# Successive Replacements in a Minibinder Against a PadR Family Transcriptional Regulator

The target is a PadR family transcriptional regulator from Thermotogae, and the sequence shown may be one domain of it.

Target sequence: MNERHLFVKFPRMWHHAMILLLLMDKPSHGYELFERMSEFGCKVTGTGPKGNLYRFLQELEEQNLISCSWEHSGNGPGRKIYYITPTGIRKIKILQNDFRRIQSRIEHFMHRSEDLIEERVTEQKLR

Starting binder, 90 residues: SEEDEKDEAMYEAMMKALAKFMLKVAELKKKGELNEESAKKLVEKFKDKALKEFKNDPKLRKYYSDDEIEMPVNFLKFLFSLISQKVLNQ

Here is the predicted structure of the unmutated complex.
Amino acid sequence: MNERHLFVKFPRMWHHAMILLLLMDKPSHGYELFERMSEFGCKVTGTGPKGNLYRFLQELEEQNLISCSWEHSGNGPGRKIYYITPTGIRKIKILQNDFRRIQSRIEHFMHRSEDLIEERVTEQKLR
Amino acid sequence: SEEDEKDEAMYEAMMKALAKFMLKVAELKKKGELNEESAKKLVEKFKDKALKEFKNDPKLRKYYSDDEIEMPVNFLKFLFSLISQKVLNQ
Repeated sequence: MNERHLFVKFPRMWHHAMILLLLMDKPSHGYELFERMSEFGCKVTGTGPKGNLYRFLQELEEQNLISCSWEHSGNGPGRKIYYITPTGIRKIKILQNDFRRIQSRIEHFMHRSEDLIEERVTEQKLR
Repeated sequence: SEEDEKDEAMYEAMMKALAKFMLKVAELKKKGELNEESAKKLVEKFKDKALKEFKNDPKLRKYYSDDEIEMPVNFLKFLFSLISQKVLNQ
């Protein structure tokens, strides 16, 4: 995957990685996971309530990176609890390498943006 | 490939949005009008502009729904914040 494709795909990769990392810390229900992601500074948006989060969970489950079980409390309908799988733990290692590549790309972007901003500040006429 | 075309269209749109933001940051800095408050307002303004522009871009609408556009725009907002904070710390 070239660097431009990696850069564009980073937001989805980031959300997948955050879910995997949080579930490696502890299993969670979907609502709890939504709150935990928000506290970590990773907002999940979409039309309808939590729609993007459940899409990510479905994608991760289809790749066998997470699994779920039904948990029934005496006070309500059953809820899915999500767990990271051994395959999901291995995916975190792969994502670490991808994130190092993305980090290098962001560093290059920051350097280039500093140069371009400096050129505009020192050059004639910004309007 | 079709996936390559989709990614290139989004990459191009993101780079244009970043360029517009960088030019405005430079303008405010040159005028002495860049501070923590104005930077935060600028980030929100340009995030909202990018969201509207992406939703109305025919090249993006070929591949992306409204919901699919929000995530790249939120990534842009993060990058706008990094740029403004870097410039403020100079």

Every statement about binding here, structures and outcomes alike, rests on computational prediction and not on measurement.

## 1. Trial 1: E8D + Y11N + M22L + Y64E

The starting design is the first template. Three replacements fall in binder helix 1. Glu8 forms a salt bridge with the target's Arg4; Tyr11 lies against Arg4, Phe7 and Val8 and hydrogen-bonds to Arg105; Met22 contacts Ser113 and Ile117. The fourth, Tyr64, sits in a loop near Val8. E8D + Y11N + M22L + Y64E is predicted to leave the binder's hold on the target much looser than the template's. The model gives no trustworthy placement of the variant, so new contacts cannot be read. Asparagine lacks tyrosine's aromatic ring, which may matter at position 11, but the four replacements are not separated.

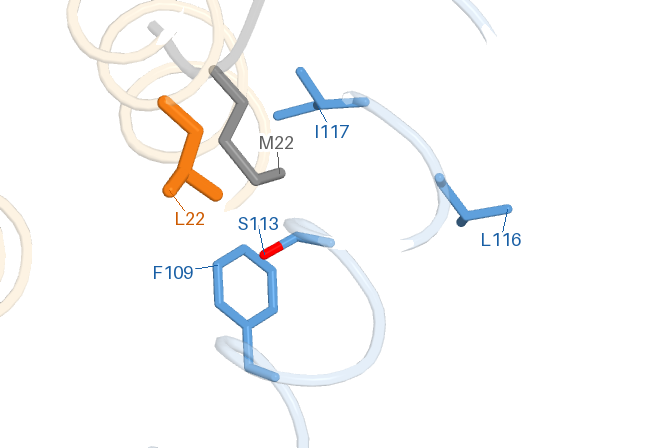
Close-up of M22L with target residues Phe109, Ser113, Leu116 and Ile117; the old side chain is gray, the new one orange and the target blue. Throughout, dashed lines are the polar contacts of just the one model drawn; the text follows the consensus of the predictions, so the two can differ.

## 2. Trial 2: D4Y + L23I + L79Q

The template is still the starting design. In helix 1, Asp4 contacts and hydrogen-bonds to the target's His5, and Leu23 rests on Arg120. In helix 4, Leu79 lies against Phe7. Seemingly, the D4Y + L23I + L79Q variant's predicted affinity for the target is far lower than the template's. Again the complex is not modelled with confidence. L79Q sets a polar amide where a greasy side chain met an aromatic ring, a plausible contributor, though the trial cannot single it out.

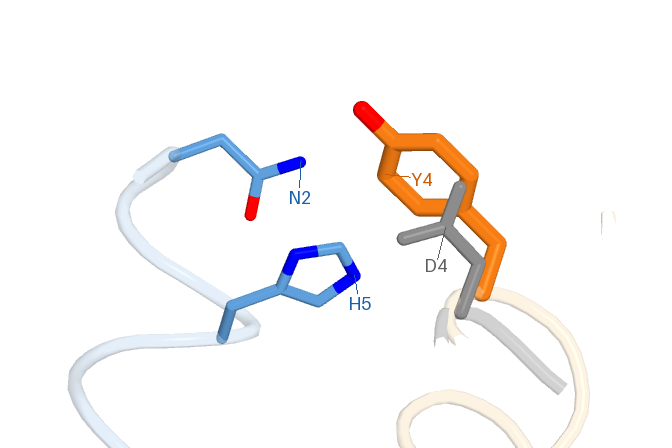
Close-up of D4Y with target residues Asn2 and His5.

## 3. Trial 3: Y11D + L18Y + E27Y + E70Y

The template is unchanged. Tyr11 has the contacts described in trial 1, and Leu18, further along helix 1, lies against the target's Phe109. Glu27 has no lasting contact, and Glu70, in helix 4, only grazes Gly46. Grafting Y11D + L18Y + E27Y + E70Y onto the template is predicted to loosen its grip on the target severely. No reliable interface emerges from the model. Y11D exchanges an aromatic ring for a small charged group beside Phe7 and Val8, which probably suits them poorly; the share of each replacement remains unknown.

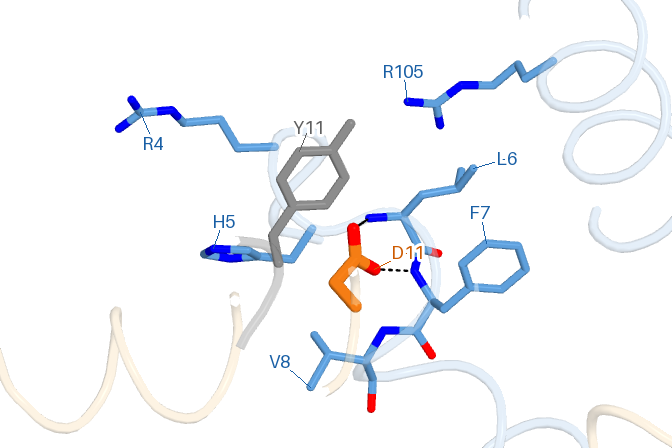
Close-up of Y11D with target residues Arg4, His5, Leu6, Phe7, Val8 and Arg105.

## 4. Trial 4: E8V + E70D + F75L + I83L

Still on the starting design, E8V removes the partner of the target's Arg4, and E70D shortens a side chain at the margin near Gly46. In helix 4, Phe75 lies against Phe7, Phe10 and Pro11, and Ile83 against Phe109. The variant is predicted to hold the target much more loosely than the template does. Its pose is too uncertain to yield contacts. Valine cannot keep the charge pairing with Arg4, and leucine lacks the ring of Phe75; either may contribute, but neither is isolated.

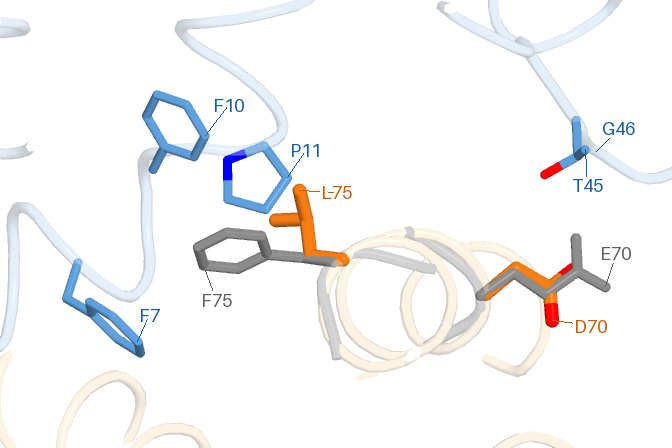
Close-up of F75L and E70D, with the variant laid onto the earlier design's pose, and target residues Phe7, Phe10, Pro11, Thr45 and Gly46.

## 5. Trial 5: L18I + M22L + E70R + L82K

The template has not moved. Leu18 lies against the target's Phe109, Met22 against Ser113 and Ile117, and Leu82, in helix 4, against Met110; Glu70 is marginal near Gly46. Seemingly, the affinity predicted for the L18I + M22L + E70R + L82K variant is far below the template's. The model does not settle on a dependable complex. Two replacements are hydrophobic exchanges and two introduce positive charge, and with no contacts to compare, the cause stays open.

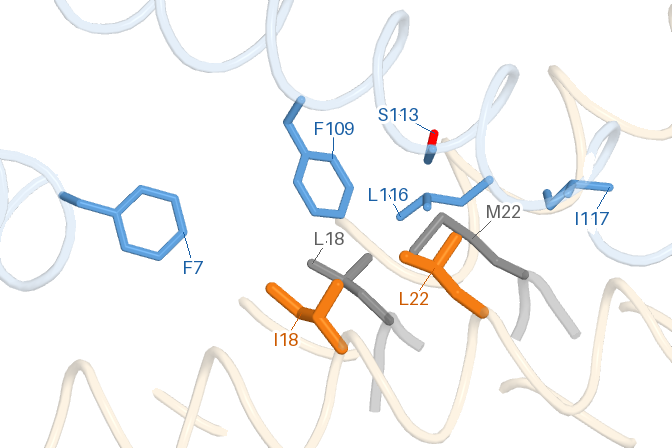
Close-up of M22L and L18I with target residues Phe7, Phe109, Ser113, Leu116 and Ile117.

## 6. Trial 6: D7Y + L23S + K86R

On the same template, Asp7 in helix 1 contacts the target's His5 and forms a salt bridge with Lys9. Leu23 rests on Arg120. Lys86, in helix 4, contacts Met110 and Glu114 and pairs with the latter's charge. Grafting D7Y + L23S + K86R onto the template is predicted to improve its grip on the target, and all three are carried forward. Tyr7 now lies on His5 and Lys9, Ser23 hydrogen-bonds to Arg120, and Arg86 keeps the contacts of Lys86. Phe75 gains Ile106, while Glu3 loses its salt bridge with Lys9. The aromatic surface of Tyr7 may repay the lost charge pairing, but the gain belongs to the trio.

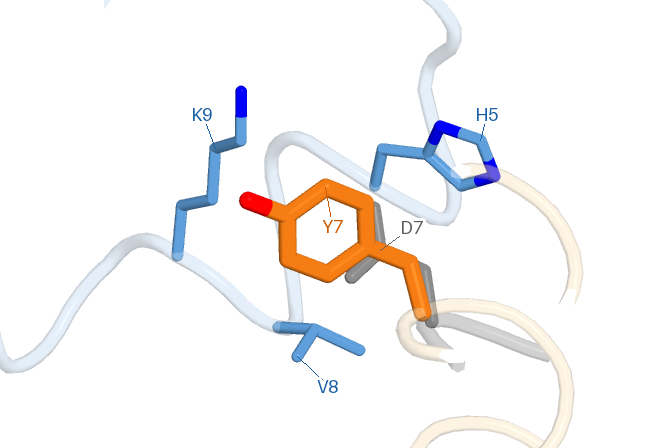
Close-up of D7Y with target residues His5, Val8 and Lys9.

## 7. Trial 7: E68Y + I83L + V87T

The template now carries Tyr7, Ser23 and Arg86. All three replacements lie in helix 4: Glu68 sits at the edge near the target's Arg55, Ile83 contacts Phe109 and Met110, and Val87 contacts Ile117. E68Y + I83L + V87T is predicted to make the binder's hold on the target much looser than the template's. No credible arrangement is modelled. V87T places a polar hydroxyl against a hydrophobic isoleucine, and E68Y gives up a negative charge near an arginine; both are possible causes.

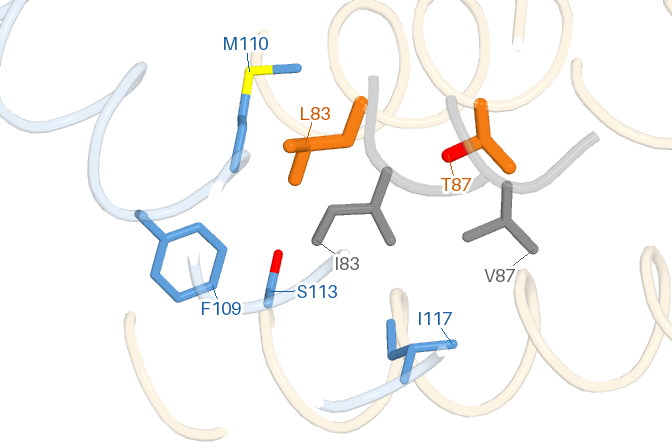
Close-up of I83L and V87T with target residues Phe109, Met110, Ser113 and Ile117.

## 8. Trial 8: L82E

The template is that of trial 7. A single replacement puts glutamate in place of Leu82, whose one contact is the target's Met110. Seemingly, the L82E variant's predicted affinity for the target is higher than the template's, and Glu82 is carried forward. Glu82 still lies against Met110, and Leu79 now reaches Met110 too. Because L82E stands alone, the predicted gain is its own, although the contacts only partly explain it.

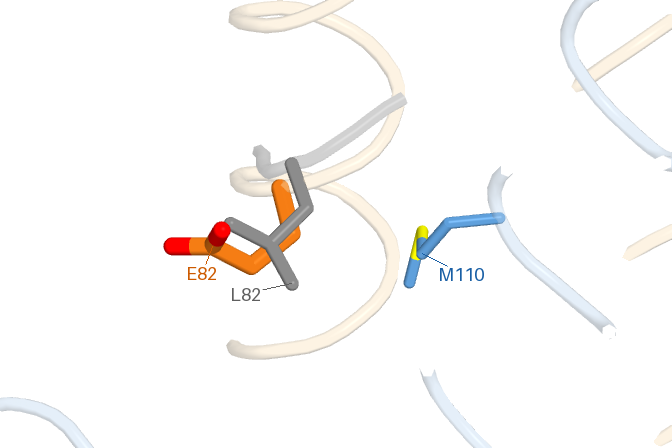
Close-up of L82E with target residue Met110.

## 9. Trial 9: I83L

With Glu82 in the template, Ile83 is replaced alone; it lies against the target's Phe109 and Met110. Grafting I83L onto the template is predicted to leave its grip on the target about unchanged, so Ile83 stays. Leu83 keeps Met110, exchanges Phe109 for Ser113 and Ile117, and Val25 loses Ile117. One hydrophobic side chain seems to serve about as well as the other here, which suggests that the loss in trial 7 came mainly from its companions.

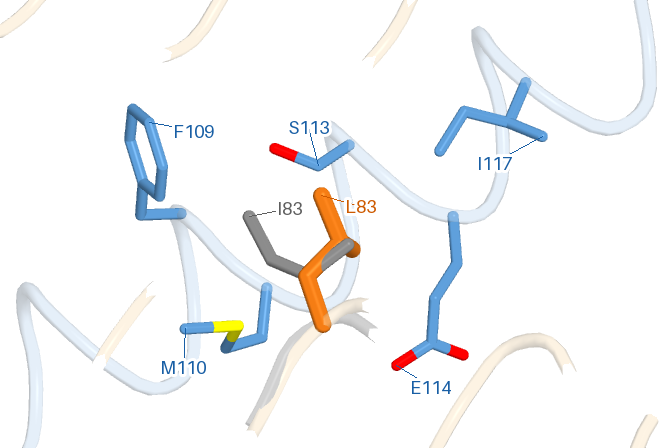
Close-up of I83L with target residues Phe109, Met110, Ser113, Glu114 and Ile117.

## 10. Trial 10: K30V + N74E + L79F + Q90Y

The template is unchanged. Lys30, in helix 1, contacts the target's Val121 and Gln124, and its side chain hydrogen-bonds to the backbone of Arg120. In helix 4, the side chain of Asn74 hydrogen-bonds to the backbone of Thr45, and Leu79 contacts Phe7 and Met110. Gln90, in a loop, is marginal near Glu114. The variant is predicted to hold the target more loosely than the template does. Val30 keeps Val121 and Gln124 but loses the hydrogen bond; Glu74 loses its own and barely reaches Thr45. Phe79 adds Ile106 and Phe109, and Tyr90 hydrogen-bonds to the backbone of Glu114. The added contacts evidently do not compensate, and the lost polar ones may be part of the reason.

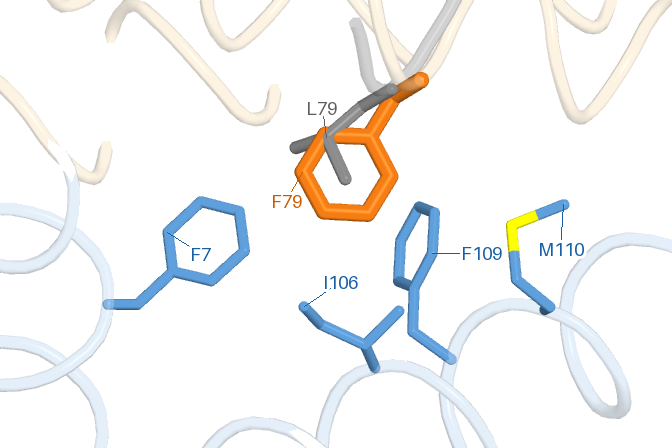
Close-up of L79F with target residues Phe7, Ile106, Phe109 and Met110.

## 11. Trial 11: K30V + P72I

K30V returns on the same template, now with P72I in helix 4, where Pro72 has no settled contact. Seemingly, the K30V + P72I variant has a higher predicted affinity for the target than the template, and both replacements are carried forward. Val30 again keeps the target's Val121 and Gln124 without the hydrogen bond, and Ile72 comes near Val8 and Pro11. Tyr7 gains Val8, Glu68 a salt bridge with Arg12, and Ile83 Ser113. Valine may suit the hydrophobic Val121, and K30V is at least not harmful in every setting, but the pair shares the credit.

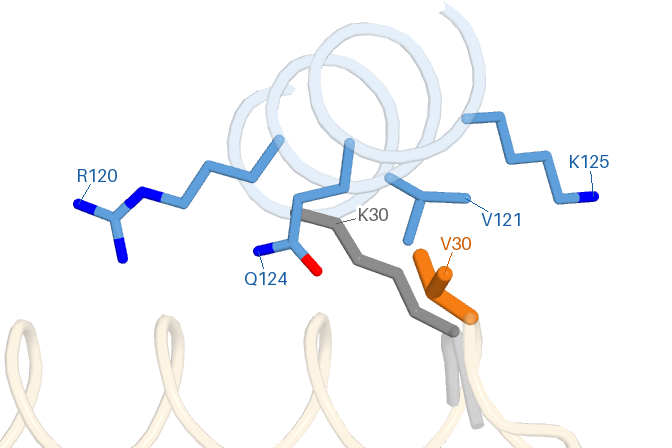
Close-up of K30V with target residues Arg120, Val121, Gln124 and Lys125.

## 12. Trial 12: Y7D + E33K + M71E + R86S

The template now includes Val30 and Ile72. Tyr7 contacts the target's His5, Val8 and Lys9; Glu33, in a loop, touches nothing steadily; Met71 lies among Pro11, Arg12, His15 and Phe56; Arg86 pairs with Glu107 and Glu114 and contacts Met110. Grafting Y7D + E33K + M71E + R86S onto the template is predicted to loosen its grip on the target. Asp7 recovers the salt bridge with Lys9 and hydrogen-bonds to His5, Glu71 pairs with Arg55 and hydrogen-bonds to Asn52, and Ser86 retains only Glu114. The new polar contacts probably do not repay the hydrophobic contacts and the arginine charge given up.

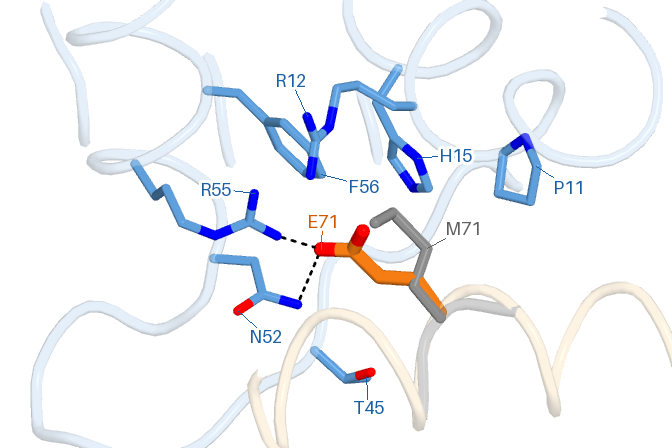
Close-up of M71E with target residues Pro11, Arg12, His15, Thr45, Asn52, Arg55 and Phe56.

## 13. Trial 13: F75Y + R86K

On the same template, Phe75 lies against the target's Phe7, Phe10, Pro11 and Ile106, and Arg86 has the contacts given in trial 12. F75Y + R86K is predicted to leave the binder's hold on the target much looser than the template's. Tyr75 keeps only Phe10 and Pro11, and Lys86 loses the salt bridge with Glu107. Leu79 and Glu82 also lose Met110. Tyrosine's added hydroxyl is probably unwelcome in so hydrophobic a setting, though R86K may share the blame.

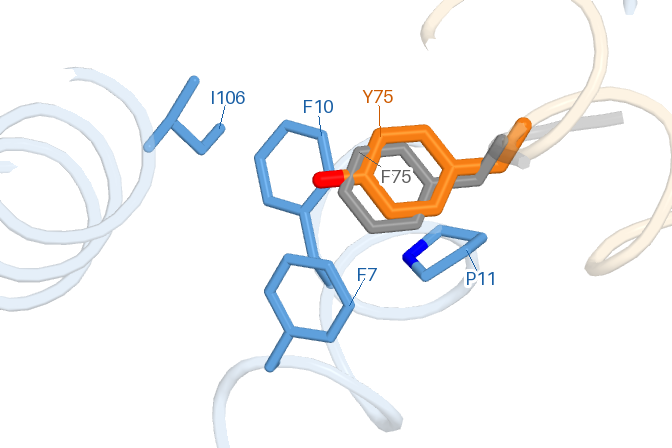
Close-up of F75Y with target residues Phe7, Phe10, Pro11 and Ile106.

## 14. Trial 14: E3Y + K29F

The template is unchanged. Both replacements are in helix 1: Glu3 has no steady contact, and Lys29 lies against the target's Val121. Seemingly, the E3Y + K29F variant's predicted affinity for the target is lower than the template's. Yet Tyr3 gains His5 and a hydrogen bond to Lys9, Phe29 keeps Val121, and Glu12 forms a salt bridge with Arg4. Against this, Asp4 loses His5, Val25 loses Ile117 and Ile83 loses Ser113. The contacts do not clearly explain the result.

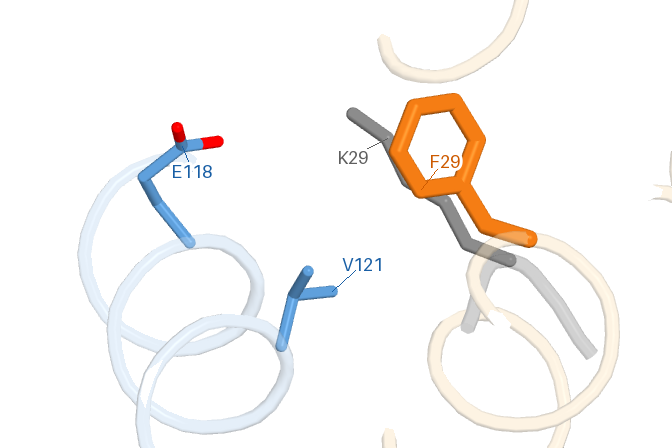
Close-up of K29F with target residues Glu118 and Val121.

## 15. Trial 15: E8D + M22V + E68D + F78M

On the same template, Glu8 pairs with the target's Arg4 and hydrogen-bonds to His5, Met22 contacts Ser113 and Ile117, and Glu68 pairs with Arg12. Phe78, in helix 4, has no steady contact. Grafting E8D + M22V + E68D + F78M onto the template is predicted to improve its grip on the target, and all four are carried forward. Asp8 keeps His5 but loses Arg4, Val22 keeps both contacts, and Asp68 pairs with Arg12 and Arg55. Met78 still touches nothing steadily. The second charge pairing of Asp68 may help, but the gain cannot be divided among the four.

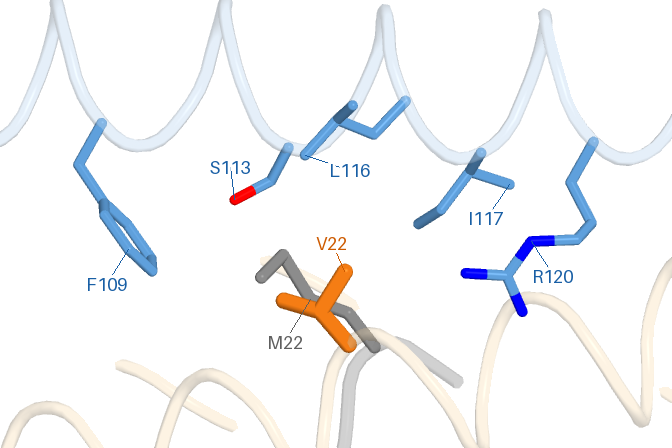
Close-up of M22V with target residues Phe109, Ser113, Leu116, Ile117 and Arg120.

## 16. Trial 16: D4N + Y11K + I83V + Q90S

The template now holds Asp8, Val22, Asp68 and Met78. Asp4 contacts the target's His5; Tyr11 contacts Arg4, Phe7 and Val8 and hydrogen-bonds to Arg105; Ile83 contacts Phe109 and Met110; Gln90 contacts Glu118. The variant is predicted to hold the target more loosely than the template does. Asn4 hydrogen-bonds to His5, but Lys11 only skirts Arg4 and Val8, Val83 keeps Met110 alone, and Ser90 touches nothing steadily. Lysine beside two target arginines probably fits poorly, although the other replacements may also cost something.

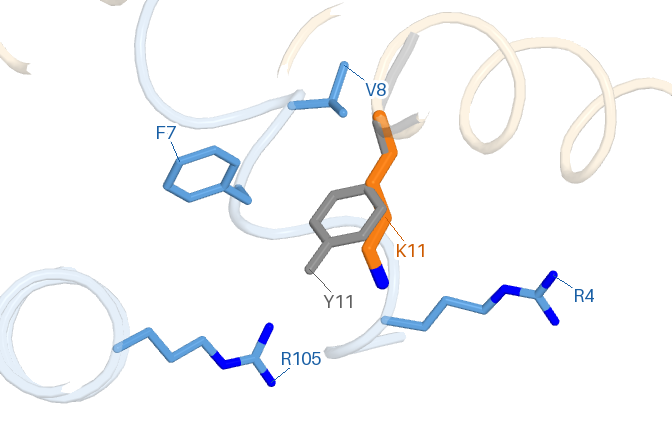
Close-up of Y11K with target residues Arg4, Phe7, Val8 and Arg105.

## 17. The overall best design

The best design is the variant from trial 15. It differs from the start by D7Y + E8D + M22V + L23S + K30V + E68D + P72I + F78M + L82E + K86R, and its predicted affinity is far higher.

Final binder: SEEDEKYDAMYEAMMKALAKFVSKVAELKVKGELNEESAKKLVEKFKDKALKEFKNDPKLRKYYSDDDIEMIVNFLKMLFSEISQRVLNQ

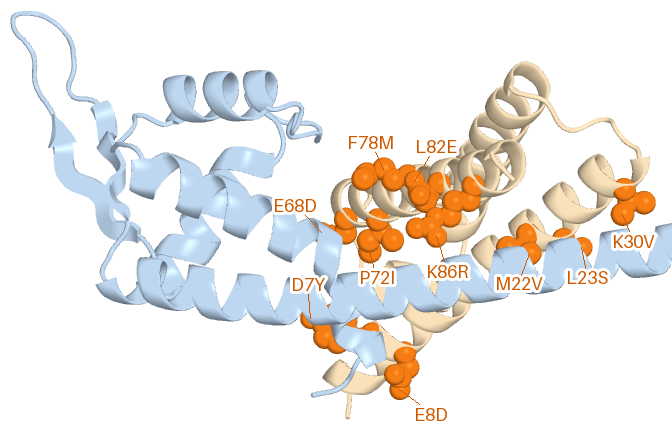
The whole final complex, with the target pale blue, the binder pale orange, and the side chains that differ from the start as orange spheres.

## 18. What this target wants from a binder

The predictions favor two binder helices that present mostly hydrophobic side chains, with charges at selected points. In helix 1, Tyr11 is best kept: asparagine, aspartate and lysine all appear in weaker variants, always in company. Tyrosine at position 7 is favored over aspartate in both directions of exchange, again only within groups. Leu18 meets the target's Phe109, and valine is acceptable at positions 22 and 30.

In helix 4, Phe75 is the side chain to preserve, since neither leucine nor tyrosine accompanies a gain. Met71 should probably stay hydrophobic. Position 83 accepts isoleucine or leucine about equally. An acidic residue at position 68 can pair with the target's Arg12, and arginine at position 86 faces Glu107 and Glu114, where serine and lysine both appear in weaker variants. Glutamate at position 82 has the clearest support, having been tested alone.

What the predictions advise against is polar or charged replacement of the side chains that meet the target's Phe7, Phe10 and Pro11, and the surrender of charge pairings without a return. New contacts alone are no guarantee: several weaker variants gain them. Most of these lessons come from grouped replacements and remain provisional.